A minibinder for a PRC-barrel protein

The surface covered by this binder was made of a few strands, short helical turns and a long loop rich in hydrophobic residues, with lysine and arginine side chains among them. It belonged to a PRC-barrel domain-containing protein from Ktedonobacterales. All the structures and binding outcomes described here came from computation, with none measured by experiment.

The target sequence was: METTSSRKWSELLGLPVYVPKLGKSLGTVVDFFFKEGSNSIYALRVHTRVNGDFALPVRGIKAIEVDRVTIDNENMLIKALPPLPQSQDLIGMPVVSEKDEALGEVSEISIALYPLNAMRLNALGISTNGHKARGISADSILSFTNEKVVVENHIARKLK

The starting minibinder, 78 residues long, was: SYNGKVTLPEFLKHMFELYAEMDEKQFDLYLQVMKLMENGKTKSEEFKKVFKELYKELKEKFGKEKTEPMKIWFNSFQ

Backbone model:
Amino acid sequence: METTSSRKWSELLGLPVYVPKLGKSLGTVVDFFFKEGSNSIYALRVHTRVNGDFALPVRGIKAIEVDRVTIDNENMLIKALPPLPQSQDLIGMPVVSEKDEALGEVSEISIALYPLNAMRLNALGISTNGHKARGISADSILSFTNEKVVVENHIARKLK
Amino acid sequence: SYNGKVTLPEFLKHMFELYAEMDEKQFDLYLQVMKLMENGKTKSEEFKKVFKELYKELKEKFGKEKTEPMKIWFNSFQ
Repeated sequence: METTSSRKWSELLGLPVYVPKLGKSLGTVVDFFFKEGSNSIYALRVHTRVNGDFALPVRGIKAIEVDRVTIDNENMLIKALPPLPQSQDLIGMPVVSEKDEALGEVSEISIALYPLNAMRLNALGISTNGHKARGISADSILSFTNEKVVVENHIARKLK
Repeated sequence: SYNGKVTLPEFLKHMFELYAEMDEKQFDLYLQVMKLMENGKTKSEEFKKVFKELYKELKEKFGKEKTEPMKIWFNSFQ
């Protein structure tokens, strides 16, 4: 089994979704759907040129390689999109401490890919006014409340 | 039951909350249900069979309370 500890969302974005049996790509990765709290990623969002966007349940992914996502057949793409938050709901979100101290904005997302049936947010990159991003573990996130990310105080101290 | 209605978005959310814990048979049934829905087959005998089998499998695994939204939603098509 191929093992990668984490991968930047920016490196997954745009990857072709390939079906070996058909010898072709069905579309490209454009987002993901996740559950707040557990930070579990339930599906990727896949854009197809003719039929628009589909959900690809992570249970349906055979492999994620540097240059492609592989699925066994086209039936793994589901038209009904889950009503869950996506990366676009995270990027640019203010990050604050438990005391509501401003710490920056989410500028990058890191994803723990493996095991594929337990894919989840791994870390967030936090930046201020375009300065160098600093990473925090997704496990240090207390909530995604009211359009902001709230982190534990001991993590907030490290970011100051 | 006398509980309220379950909308399609609510049904989808509930299914996504369960599918991570589905075994391989349950996930295959789930995909079949989703594909039949996409093809407009929710009133077909094939859909009814596949949906009822999935419901039976998930009710046994997760219990009546966690699977009640599936039943309520399905009954709205009957």

The binder's first helix laid F16 and Y19 across the target region around Y42, A43 and P57. Its second helix gathered Y30, L31 and M34 around I78 in the target's long loop. Each variant was made from the best design so far, called the template, and compared with it.

The first variant, A20->Q, left predicted binding about the same. In the first helix, alanine had only grazed target Y42 and R59, while the longer glutamine rested against Y42. That closer contact brought no evident benefit, and the starting design remained the template.

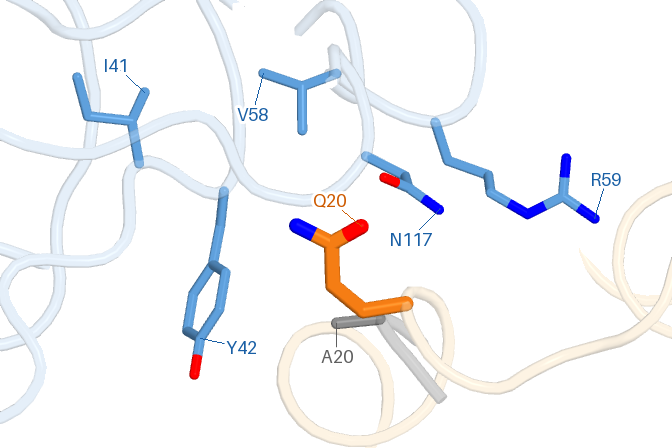
A20->Q is shown near target Y42 and R59, with the old side chain in gray, the new one in orange and target residues in blue. Each close-up shows one of several predicted models, with close polar atoms joined by dashes; the text counts only contacts that most of the models share.

With M34->R, in the second helix, the modelled interaction got much weaker. Methionine had lain against target I78, whereas the arginine could not be placed reliably. A charged group was probably a poor substitute for a nonpolar one beside that isoleucine, so methionine stayed.

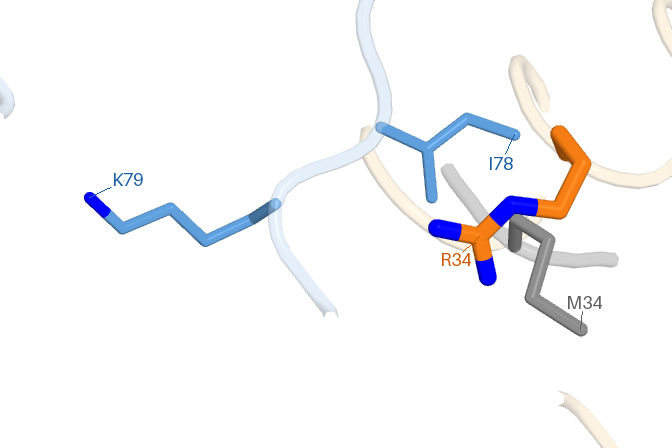
M34->R is shown beside target I78 and K79.

The pair L12->I/L31->I gave a better predicted binder and became the template. In the first helix, I12 kept leucine's contact with target A80 and added P82. In the second, I31 kept target I78 but lost M76. Isoleucine branches closer to the backbone than leucine, and that shape may have fitted better, although neither mutation could be credited separately.

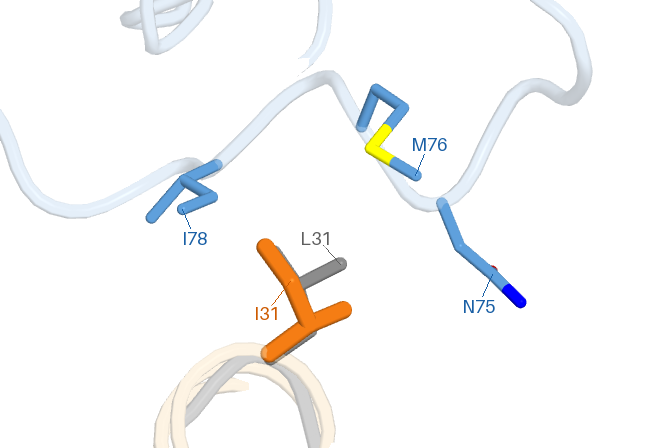
L31->I is shown with target N75, M76 and I78.

Next came F16->W/F27->I, a poorer predicted binder that was set aside. Tryptophan kept the contacts with target A43, A55 and P82, added Y42 and P57, and hydrogen-bonded to the A80 backbone. In the second helix, however, F27 had spanned target P57, R59, G60 and M76, and isoleucine reached only R59. Among other shifts, binder E17 lost its salt bridge to target K35. Either mutation could have been responsible.

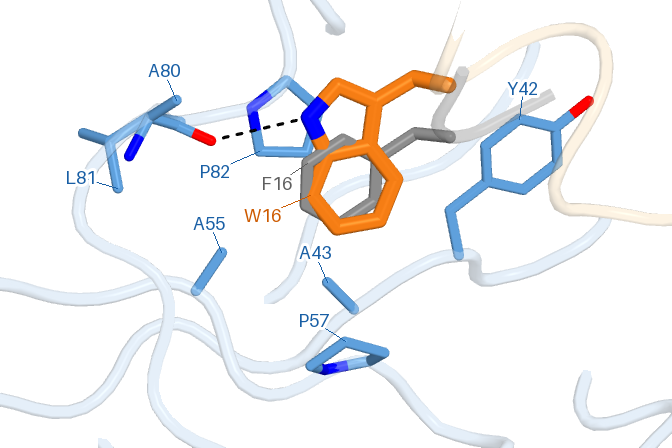
F16->W is shown among target Y42, A43, A55, P57, A80 and P82.

Y30->F made the modelled interaction stronger and was carried forward. Both rings leaned on target I78 from the second helix, so the contacts did not explain the gain. Since the mutation removed only a hydroxyl, one plausible reading was that this hydrophobic spot preferred an entirely nonpolar ring.

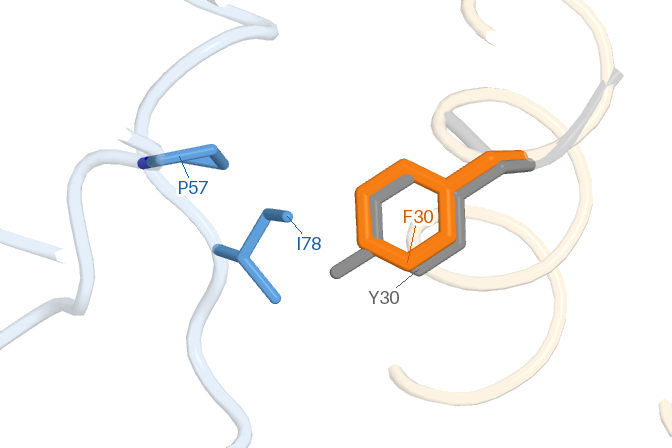
Y30->F is shown next to target P57 and I78.

E17->R/K35->E produced a far poorer predicted binder, and the template stood. In the first helix, E17 had formed a salt bridge with target K35, and arginine now put a positive charge beside that lysine. In the second helix, the binder's own K35 had hydrogen-bonded to the backbone of target L77; glutamate bonded to N75 instead. Binder I31 also lost touch with target I78. Charge repulsion was a likely contributor, but the two mutations were not separated.

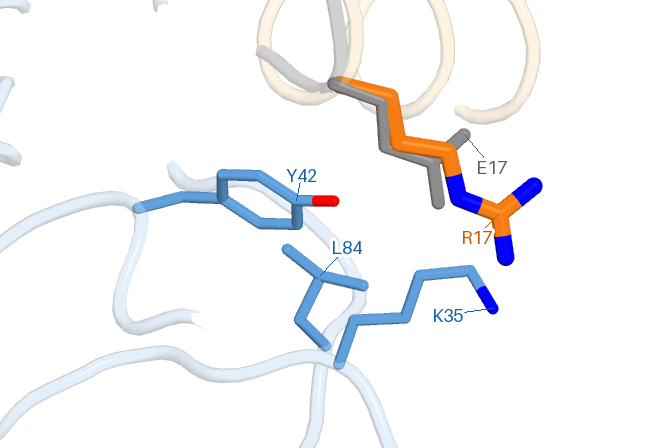
E17->R is shown with target K35, Y42 and L84.

With E17->Q/E24->L, the modelled interaction got weaker. Glutamine still touched target Y42 but lacked the charge to pair with target K35. Binder E24, in the second helix, had formed a salt bridge with target R59, which leucine merely brushed. Giving up these charge pairs probably accounted for the decline, in unknown shares, and both glutamates were retained.

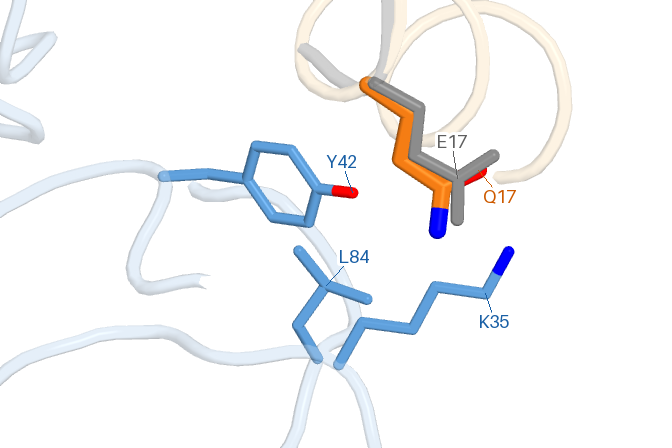
E17->Q is shown near target K35, Y42 and L84.

Y19->S, in the first helix, yielded a better predicted binder and the next template. Tyrosine had lain against target Y42, P57 and R59 and hydrogen-bonded to the backbones of Y42 and V58. Serine hardly reached the target, and binder E24 lost its salt bridge too. In exchange, binder F16 met target P57, while binder A20 settled against Y42 and made a backbone hydrogen bond to N117. Removing the bulky ring may have let its neighbors seat more closely.

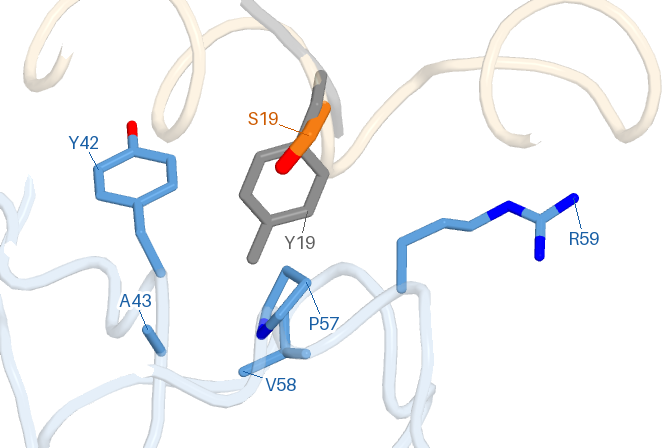
Y19->S is shown among target Y42, P57, V58 and R59.

F16->W, now on its own, weakened the modelled interaction and was not kept. Tryptophan touched the same target residues as phenylalanine, namely A43, A55, P57, I78 and P82, and added a hydrogen bond to the A80 backbone. Yet binder I12 lost target P82, binder F30 lost P57, and binder A20 lost its bond to N117. The larger ring apparently gained its hydrogen bond at the expense of the surrounding fit.

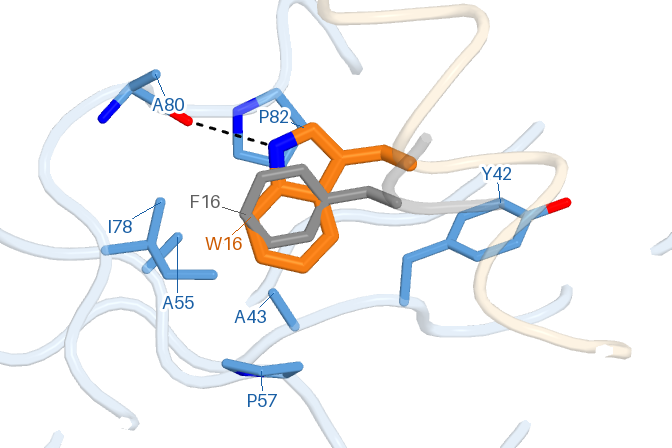
F16->W is shown with target A43, A55, P57, I78, A80 and P82.

The reversal I12->L made no clear difference to predicted binding, so isoleucine stayed. Leucine held on to target A80 and let go of P82, while binder P9 picked up target P83. This hinted that the earlier paired gain owed more to position 31, although the template had changed in between.

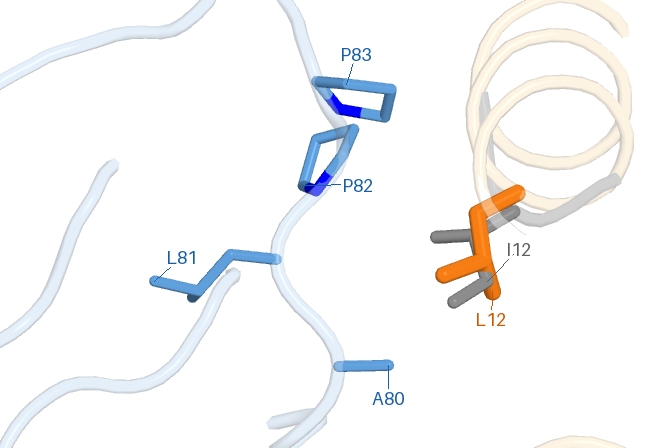
I12->L is shown along the target loop from A80 to P83.

A20->L was neither a better nor a poorer predicted binder. Leucine kept the contact with target Y42 and reached V58, but the backbone hydrogen bond to N117 disappeared. The gain and loss may have offset each other, and the template kept alanine.

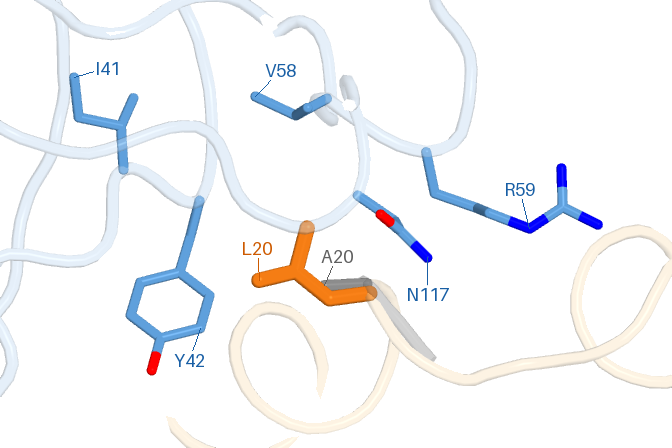
A20->L is shown near target Y42, V58 and N117.

After K5->D/K13->E, the modelled interaction was about as strong as before, and neither mutation was adopted. Position 5, in a binder loop, had no lasting contact with the target in either form. In the first helix, E13 preserved lysine's contacts with target P83 and L84 and added a salt bridge to target K35. Surface charge pairs compete with water, which might explain why this one brought no evident gain.

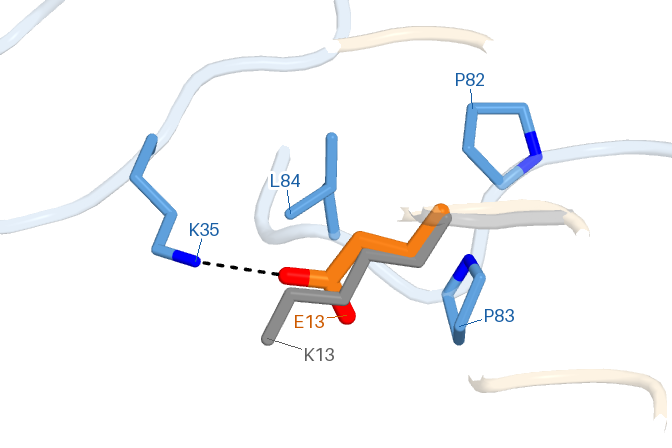
K13->E is shown with target K35, P83 and L84.

F16->D gave a poorer predicted binder and was dropped. Of the hydrophobic patch that phenylalanine had covered, aspartate reached only target P82, and binder F30 also came away from target P57. A short, charged side chain presumably left that patch underfilled while being costly to take out of water.

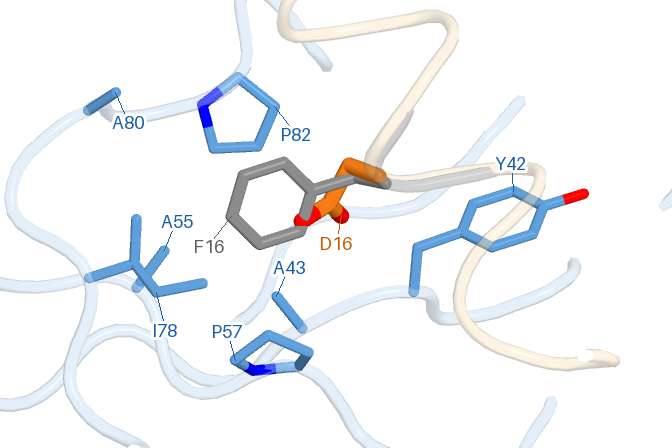
F16->D is shown among target A43, A55, P57, I78 and P82.

P9->E left the modelled interaction essentially unchanged. Early in the first helix, proline and glutamate alike only skimmed target P83, which suggested that this position was too peripheral to matter much. Proline remained.

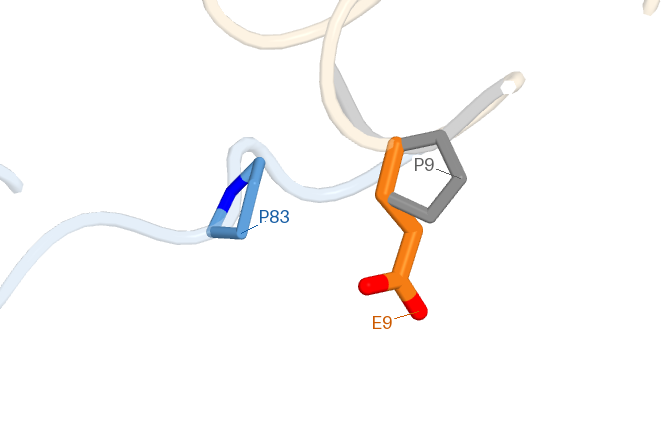
P9->E is shown beside target P83.

The combination H14->R/F16->W was a poorer predicted binder, leaving the template as it was. Neither histidine nor arginine at position 14, in the first helix, engaged the target consistently. Tryptophan again bonded to the backbone of target A80, and binder I12, A20 and F30 lost the same contacts as with F16->W alone. That repetition pointed to tryptophan as the likely cause.

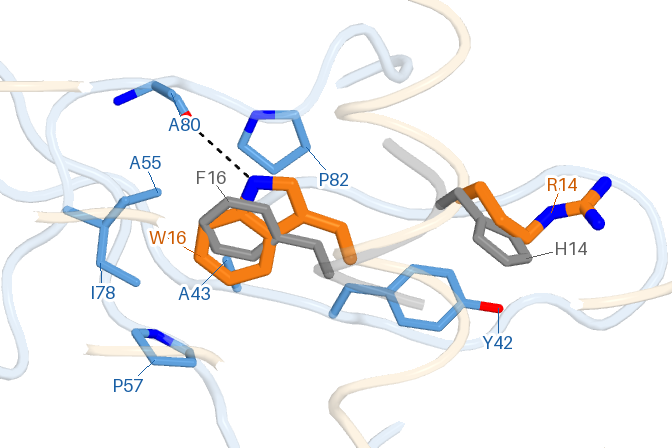
H14->R/F16->W is shown with target A43, A55, P57, I78, A80 and P82.

With F27->L, predicted binding stayed roughly level, and phenylalanine was retained. Leucine kept target R59 and M76 but gave up P57 and G60, and binder A20 lost its bond to target N117. The contacts did not explain why these losses cost so little, though a smaller hydrophobic side chain seemed sufficient here.

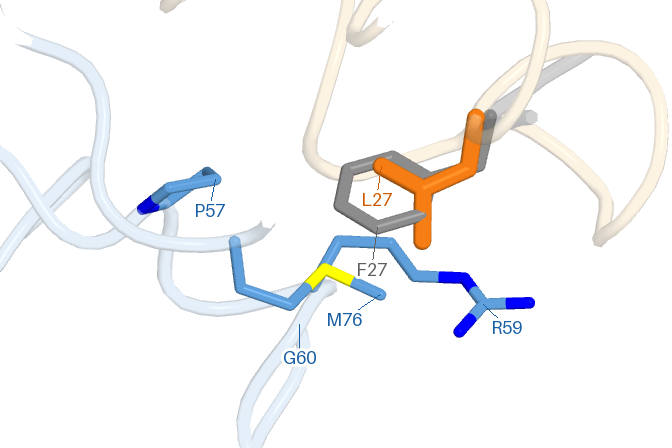
F27->L is shown against target P57, R59, G60 and M76.

The best design overall therefore carried L12->I/Y19->S/Y30->F/L31->I. It was a far better predicted binder than the starting design, and its interface was modelled with confidence.

Its sequence was: SYNGKVTLPEFIKHMFELSAEMDEKQFDLFIQVMKLMENGKTKSEEFKKVFKELYKELKEKFGKEKTEPMKIWFNSFQ

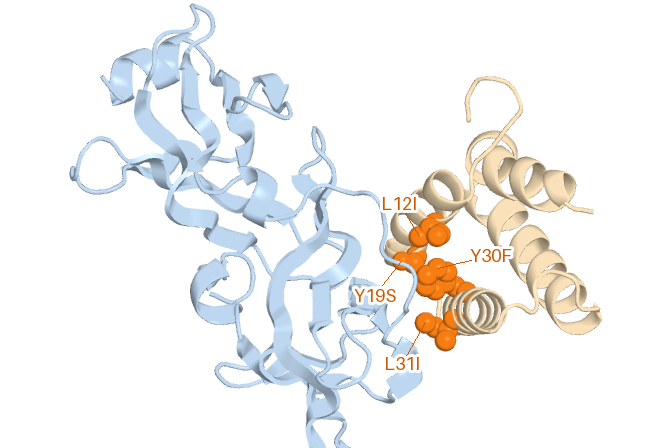
The whole final complex is shown with the target in pale blue, the binder in pale orange and the side chains that differ from the start as orange spheres.

Taken together, the predictions favored hydrophobic side chains of the appropriate size on both binder helices. On the first, that meant phenylalanine at 16, covering target A43, A55, P57, I78 and P82, with a small serine at 19 that seemed to let the helix settle. On the second, it meant F30, I31 and M34 clustered around target I78, although isoleucine at 31 was never tested alone. Position 12 accepted isoleucine or leucine, position 27 accepted phenylalanine or leucine, and positions 5, 9, 13 and 20 tolerated the mutations tried.

Around this core, the favored design paired binder E17 with target K35, while binder K35 and E38 hydrogen-bonded to the target backbone at L77 and K79. The evidence for binder positions 17 and 35 came only from paired mutations, and 38 was never varied. The predictions argued against a charge at 16 or 34, against tryptophan at 16, against tyrosine at 19 or 30, and probably against removing or reversing the negative charge at 17.